Editing a minibinder against an immunoglobulin-type protein from Ditrysia

The target was an immunoglobulin subtype domain-containing protein from Ditrysia, possibly a single domain of a longer chain. Its site lay mainly along a strand near the C-terminus, and the binder was a 69-residue miniprotein.

Target sequence: MVVRARGRMLSILFSALLLGRAIAVRGHAEVRVELQMERWAARGGSVRLRCVHDVPPHLLDKVVFLRHGTKIFQYIRDRKPPYRNFTTPGAVLNIALATENSIILQNLDFAASGSYSCEVSLDTPIFTKASTEKQLTVFRKFIFVYLHKHRFIEA

Starting binder sequence: DIIVIIIYFENAEGAKLIIPVLYKGRWTIYSYDLNTKEFKLVKSNMSEEEFYKELEKQLGGLPVEPIKL

Predicted starting complex, target first:
């Protein structure tokens, strides 16, 4: 009987400790990161990618946009200059309009089609969170309509 | 009356023609793959609702606005 009582007390203490640790970590687990981007873009057009997150600006260390897991644009708060672009297949990244959470890919060609994501990093504490991936498909489409009407010829 | 529509569609995988035909209120879709030169009947005798679902499928999921005739 004493051993059973000790076992129950140990279980309660263990649960309380786990709860305390879960509460302490909650702030980092609550960072949400979402990539906003259109699914479809016409060849020769443009697409805006927005990294939507809830990190306060003073805690935001880095933002990276990626295509197939490879960086296409980065912002690092303490770097001079803080913005940098990389190879963007099938597109021209407009640096002049870029911010840490918004980029525009212009002059799209089929090679820009692919899977895109963004990630944010904090340095106090050190933490990185990535968005899910979003697909971009670059296409070209033309539509032609032909109507054939039946006519009577009267004698 | 017969309405024939020719839709050129191209993406990274290639180009094709999607050819809807409306006859006596029923839709049929043919396709022509411009890379393989294959012509095929995709689906015939569709209602308008079935047609737009199939057309979207043929365009790789690209949403289609109703075609004004």
């Amino acid at each position: 009987m004493v051993v059973r009582a000790r076992g129950r007390m140990l279980s309660i203490l263990f649960s309380a400790l786990l709860l305390g640790r879960a509460i302490a970590v909650r702030g980092h687990a609550e960072v949400r990161v979402e990539l906003q981007m259109e699914r479809w873009a016409a060849r020769g057009g443009s697409v805006r990618l927005r990294c939507v997150h809830d990190v306060p600006p003073h805690l935001l260390d880095k933002v990276v946009f990626l295509r197939h897991g490879t960086k296409i644009f980065q912002y690092i708060r303490d770097r001079k200059p803080p913005y940098r672009n990389f190879t963007t297949p099938g597109a021209v990244l407009n640096i002049a309009l870029a911010t840490e959470n918004s980029i525009i890919l212009q002059n799209l060609d089929f090679a820009a089609s692919g899977s895109y994501s963004c990630e944010v990093s904090l340095d106090t504490p050190i933490f990185t969170k990535a968005s899910t991936e979003k697909q971009l498909t670059v296409f070209r489409k033309f539509i032609f309509v032909y109507l054939h009407k039946h006519r009577f010829i009267e004698a | 009356d017969i309405i024939v529509i020719i839709i050129y569609f191209e993406n990274a995988e290639g180009a094709k023609l999607i050819i809807p035909v409306l006859y006596k209120g029923r839709w049929t879709i043919y396709s022509y793959d411009l890379n393989t030169k294959e012509f095929k009947l995709v689906k015939s005798n569709m209602s308008e609702e079935e047609f737009y679902k199939e057309l979207e499928k043929q365009l790789g999921g690209l949403p289609v606005e109703p075609i004004k005739l």

The structures were computed, and the effect of every edit was likewise predicted rather than measured. In the starting model, the binder's first strand ran antiparallel to the target's, with binder residues 2, 4, 6, 8 and 10 making backbone hydrogen bonds to target His148, Tyr146, Phe144, Phe142 and Arg140, respectively. A binder loop carrying Leu62 and Pro63 rested against target Trp40. Each design was made from the current lead, initially the starting binder, and compared with it. All edits were to the binder.

The first design was V4F+L62M. Val4 lay against target Tyr146, while Leu62 contacted target Trp40, Phe139 and Lys141. The pair scored about level with the current lead and was set aside. Both new residues kept the old contacts, suggesting that position 4 had room for a ring and that flexible methionine could fill much the same space as leucine.

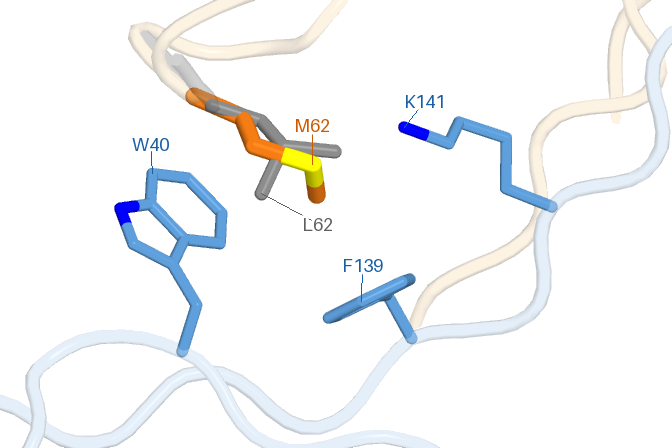
L62M with target Trp40, Phe139 and Lys141, showing the old side chain in gray, the new one in orange and target residues in blue. Only one of the repeated predictions is pictured each time, with dashes for its possible hydrogen bonds; some don't hold up in repeat predictions, and the text doesn't count them.

In I7W+E10M, both edits fell in the first strand. Ile7 had rested on target Lys141 and Ile143, and Glu10 had touched target Phe110 and formed a salt bridge with target Arg140. This design was predicted to bind far worse. It could not be placed reliably on the target, so no new contacts could be read. The bulky tryptophan, the lost charge or both might have been responsible.

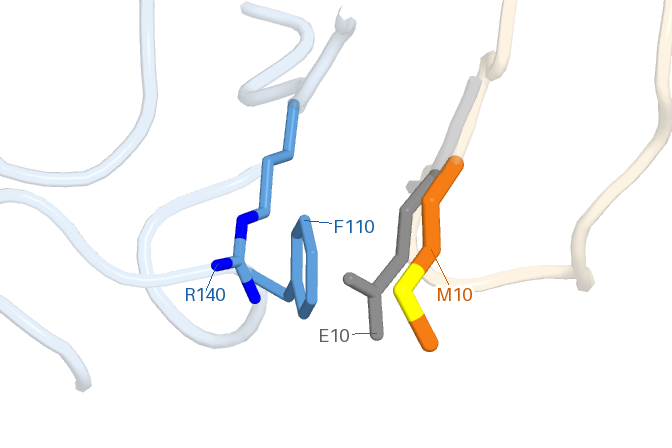
E10M with target Phe110 and Arg140.

I6V shortened a residue whose only steady contact was backbone hydrogen bonding to target Phe144. The predicted effect was neutral. Val6 preserved that pairing, as expected of another β-branched residue well suited to a strand, and the missing methyl group apparently mattered little.

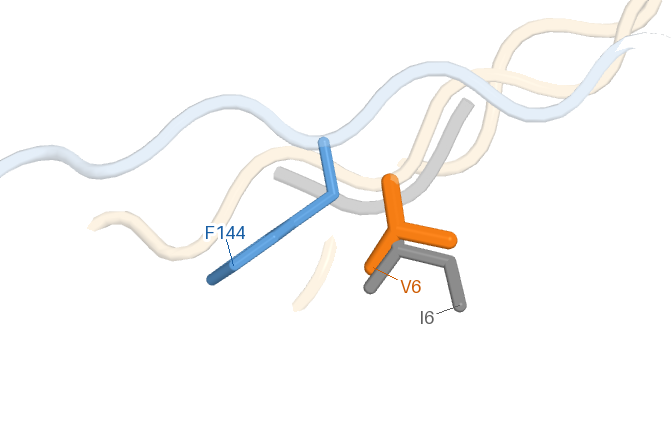
I6V with target Phe144.

D1T+I2Y altered the N-terminus, where Asp1 touched target Lys149 and hydrogen-bonded to the backbone of target His150, and Ile2 paired with target His148. Predicted binding was essentially unchanged. Thr1 still reached Lys149 but lost the bond to His150, while Tyr2 kept the backbone pairing. This end of the strand seemed fairly indifferent to its side chains.

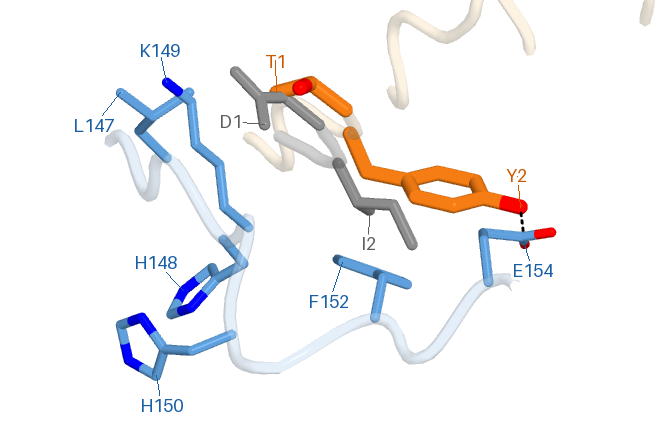
D1T+I2Y with nearby target residues, including Leu147, His148, Lys149 and His150.

F9Q+L62I changed two residues that shared target Phe139, with Leu62 also reaching target Trp40 and Lys141. The edits were predicted to destabilize the complex severely, and no dependable binding arrangement emerged. Glutamine replaced a hydrophobic ring with a polar amide, and isoleucine moved a branch closer to the backbone. Either could have spoiled the packing around Phe139.

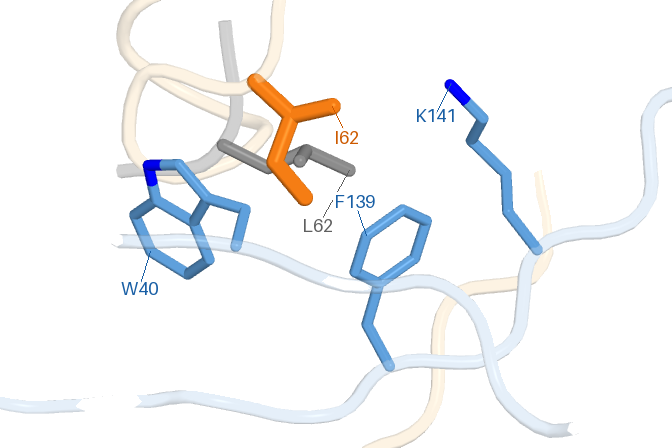
L62I with target Trp40, Phe139 and Lys141.

E10A removed the carboxylate that had formed the salt bridge with target Arg140. The design scored on a par with the current lead. Ala10 still touched target Phe110 and retained the backbone bond to Arg140. The salt bridge thus seemed dispensable, perhaps because water competes well for charged groups at a surface. This also made lost charge a less likely explanation for the I7W+E10M result.

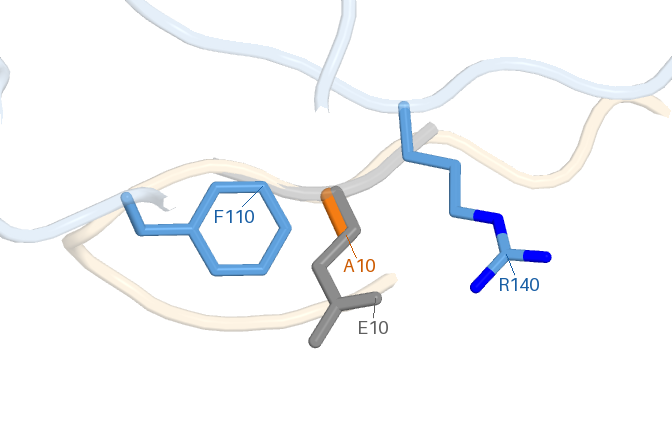
E10A with target Phe110 and Arg140.

V4I+P20A combined an edit beside target Tyr146 with one in the binder's second strand, where Pro20 had no lasting contact with the target. The pair was predicted to bind more tightly and became the current lead. Ile4 made the same contacts as valine, and Ala20 remained out of the interface, so the contacts did not explain the gain. Isoleucine might have covered the tyrosine ring better, or replacing proline, which lacks a backbone NH, might have regularized the binder's sheet. Neither edit was tested alone.

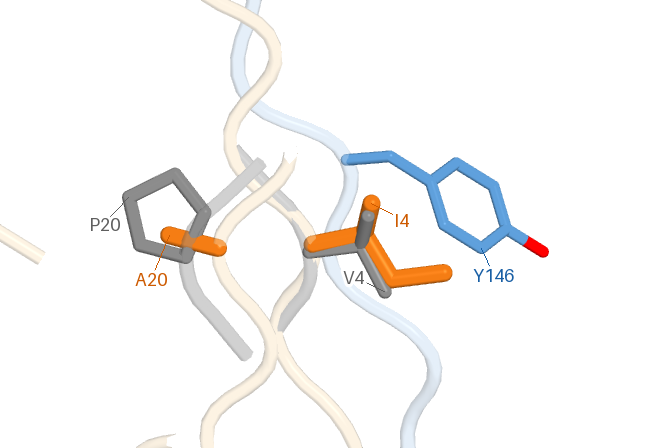
V4I+P20A with target Tyr146.

I5Y introduced an aromatic ring where isoleucine had lain against target Val145. The predicted effect was negative. Tyr5 still touched Val145, so no lost contact accounted for the decline. A compact, β-branched side chain may simply have fitted this small hydrophobic partner better.

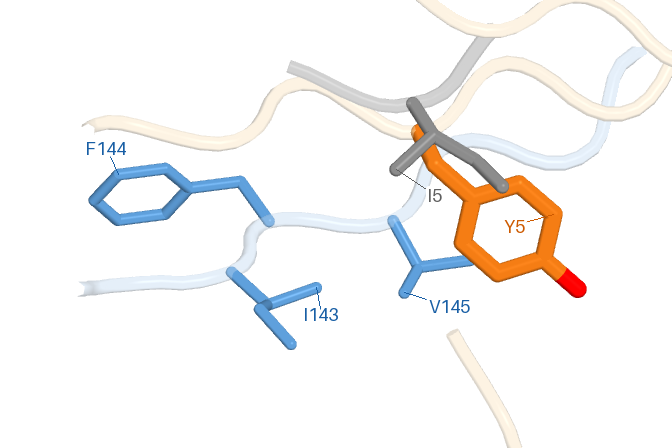
I5Y with target Ile143, Phe144 and Val145.

L59A trimmed a residue in the binder's helix that only grazed target Trp40. It scored below the current lead. Ala59 had the same marginal contact, leaving the interface with no clear explanation to offer. The leucine may have supported the binder's own core or helped to position the loop carrying Leu62.

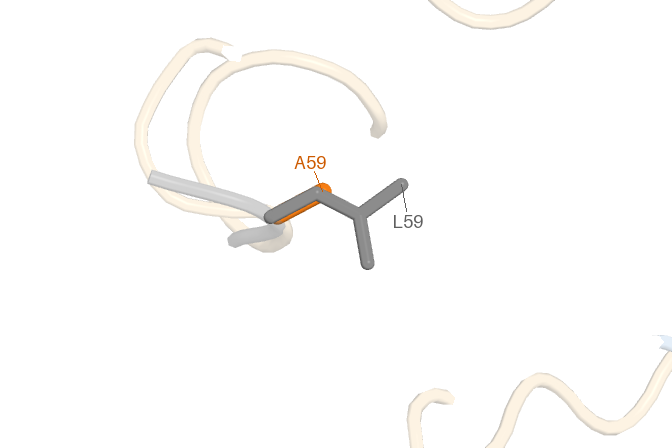
L59A, with no target residue near enough to be drawn.

In I5L+Y8K, the residues replaced were Ile5, against target Val145, and Tyr8, against target Phe142. The design was predicted to bind more weakly. Leu5 kept its contact, but Lys8 held Phe142 only through the backbone, and binder Ile7 and Leu62 both lost touch with target Lys141. Loss of aromatic packing was a plausible cause, although leucine's lower preference for strands could also have contributed.

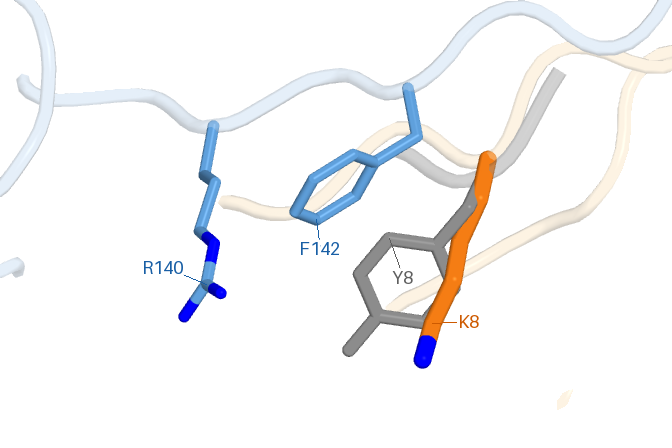
Y8K with target Arg140 and Phe142.

L62Y placed a phenol ring where leucine had met target Trp40, Phe139 and Lys141. The predicted effect was strongly negative. Tyr62 still reached the same partners, so their identity did not explain the drop. Given that methionine had been tolerated, the likely difficulty was fitting a broad, rigid ring into a space suited to an aliphatic chain.

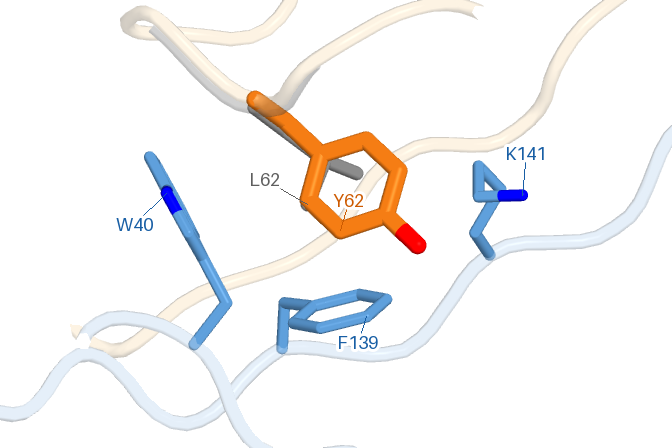
L62Y with target Trp40, Phe139 and Lys141.

Y8Q+L62F replaced the tyrosine beside target Phe142 and the leucine beside target Trp40, Phe139 and Lys141. It scored far below the current lead. Gln8 and Phe62 retained their predecessors' contacts, but binder Ile7 no longer touched Lys141. The result was consistent with a ring being unwelcome at position 62 even without a hydroxyl, though the edit at position 8 could have shared the blame.

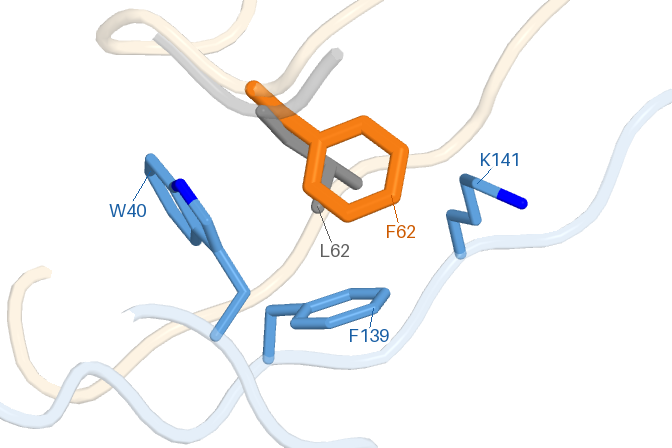
L62F with target Trp40, Phe139 and Lys141.

D1A+E10P edited both ends of the paired segment, with Asp1 beside target Lys149 and His150, and Glu10 beside target Phe110 and Arg140. It was predicted to bind much worse, and the binder shifted on the target. Pro10 touched Phe110 but lost both the salt bridge and the backbone bond to Arg140. At the other end, Ala1 made only glancing contacts, binder residues 2 and 4 lost their backbone pairing, and Ile3 left target Leu147. Proline, unable to donate a backbone hydrogen bond, was the likelier culprit, since other replacements at both positions had been tolerated, but it was not tested alone.

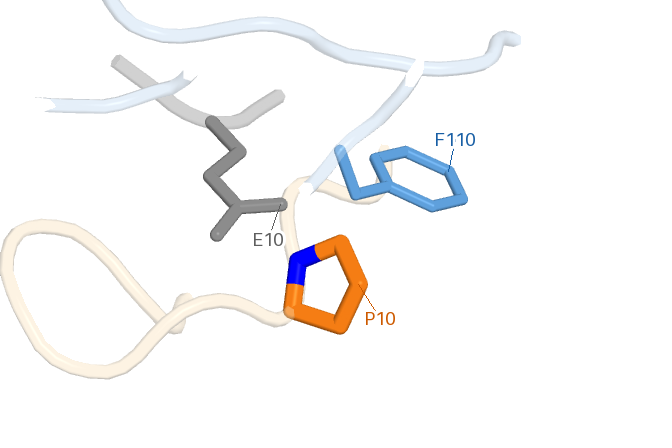
E10P with target Phe110, with the old binder superimposed on the new pose.

I6T put a polar side chain on the residue paired with target Phe144. The design was predicted to bind about as well as the current lead. Thr6 maintained the backbone bonding. As with valine, a strand-favoring shape appeared to be sufficient here.

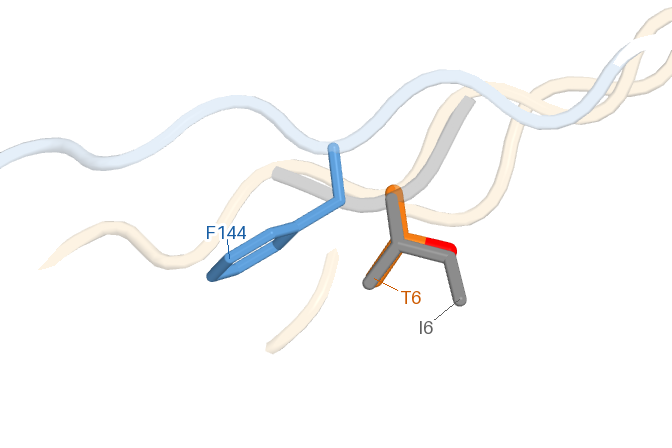
I6T with target Phe144.

I7Y enlarged the side chain lying against target Lys141 and Ile143. This edit was predicted to destabilize the complex. Tyr7 kept Ile143 but lost Lys141, suggesting that the ring could not settle between them as isoleucine had. That would also fit the earlier result with tryptophan at this position.

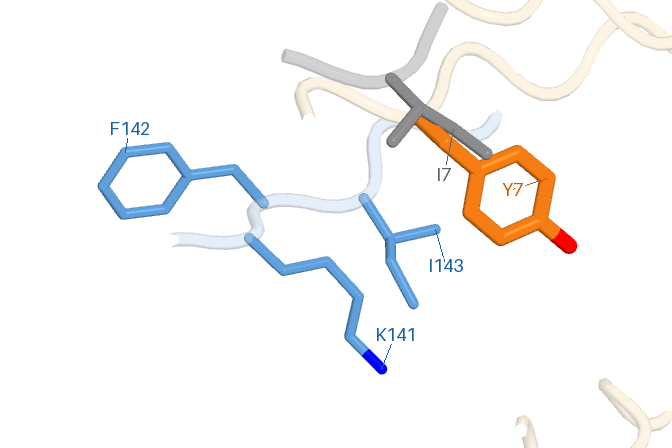
I7Y with target Lys141, Phe142 and Ile143.

N11T changed the end of the first strand, where asparagine only brushed target Phe110 and Val138. The predicted effect was positive, and this design became the current lead, carrying V4I+P20A with it. Thr11 settled against target Thr137 and Phe139. Threonine favors strands more than asparagine does and offers a methyl group, so it probably extended the well-packed part of the interface. The gain came even though binder Leu62 lost contact with target Lys141, and binder Pro63 with target Trp40.

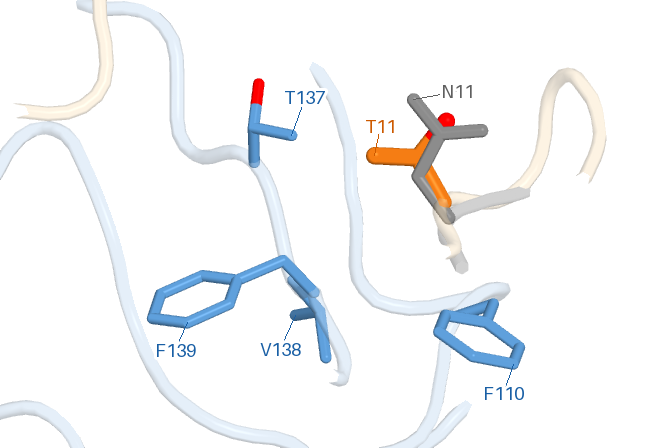
N11T with target Phe110, Thr137, Val138 and Phe139.

A12V enlarged the adjoining loop residue, which lay at the margin of target Phe110 and Val138. It scored about the same as the current lead and was not kept. Val12 made firmer contact with Phe110, but an added contact at this edge evidently brought no net benefit in the model.

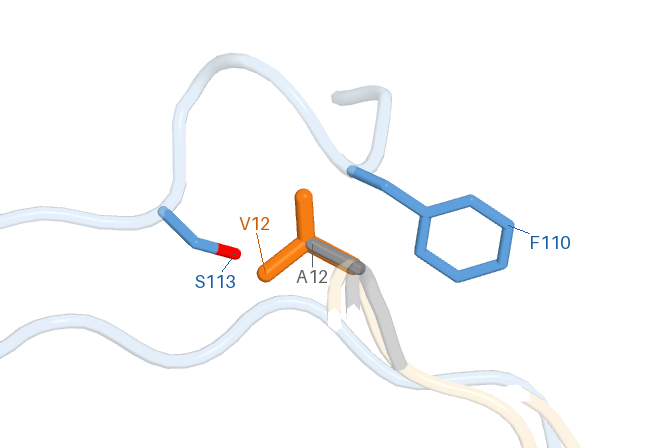
A12V with target Phe110 and Ser113.

I6V+E10R shortened the residue paired with target Phe144 and reversed the charge that had faced target Arg140. The predicted effect was negligible. The salt bridge disappeared, but both positions kept their backbone bonds, and Arg10 still touched target Phe110. Tolerance of a like charge beside Arg140 supported the inference that position 10 contributed mainly through its backbone.

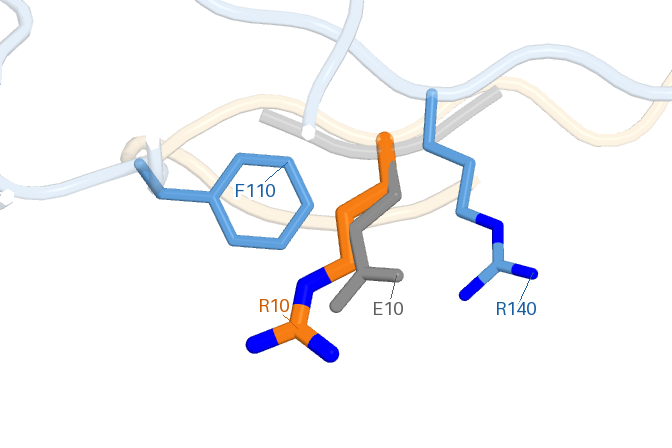
E10R with target Phe110 and Arg140.

I4T replaced the isoleucine that both paired with and leaned against target Tyr146. The design was predicted to leave the stability of the complex about unchanged and was not adopted. Thr4 kept the backbone bonding but lost the side-chain contact, while binder Ile6 now reached Tyr146, possibly compensating. This tolerance hinted that the earlier gain owed something to P20A, without establishing it.

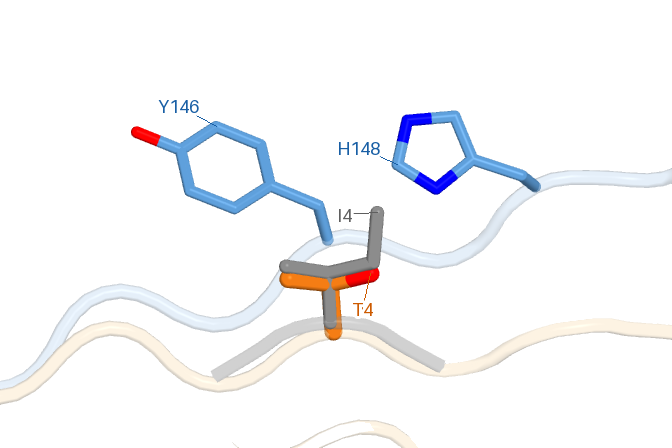
I4T with target Tyr146 and His148.

The best design overall was V4I+P20A+N11T. It was predicted to bind far better than the starting binder, with a confidently modelled interface.

Final binder sequence: DIIIIIIYFETAEGAKLIIAVLYKGRWTIYSYDLNTKEFKLVKSNMSEEEFYKELEKQLGGLPVEPIKL

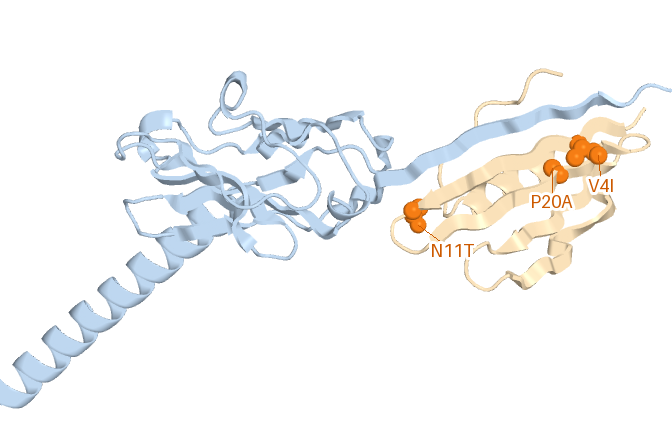
The final complex, with the target in pale blue, the binder in pale orange and the side chains that differ from the start as orange spheres.

For this target, the predictions favored an unbroken binder strand paired with target residues 140 to 148. Binder positions 2, 4, 6 and 10 served chiefly through their backbones and accepted varied side chains, with no need for a salt bridge at 10. The more selective positions favored isoleucine at 5, against target Val145, and at 7, against target Lys141 and Ile143, along with threonine at 11, against target Thr137 and Phe139. Aromatic residues at 8 and 9, facing target Phe142 and Phe139, seemed worth keeping, although they were changed only in pairs with other edits. Ile3 covered target Leu147 but was never varied.

Outside that strand, the predictions favored leucine or methionine at binder position 62, against target Trp40 and Phe139, leucine at 59, and alanine at 20 as part of the V4I+P20A pair. They argued against aromatic rings at 5, 7 and 62, against trimming Leu59 and, less directly, against proline within the paired strand.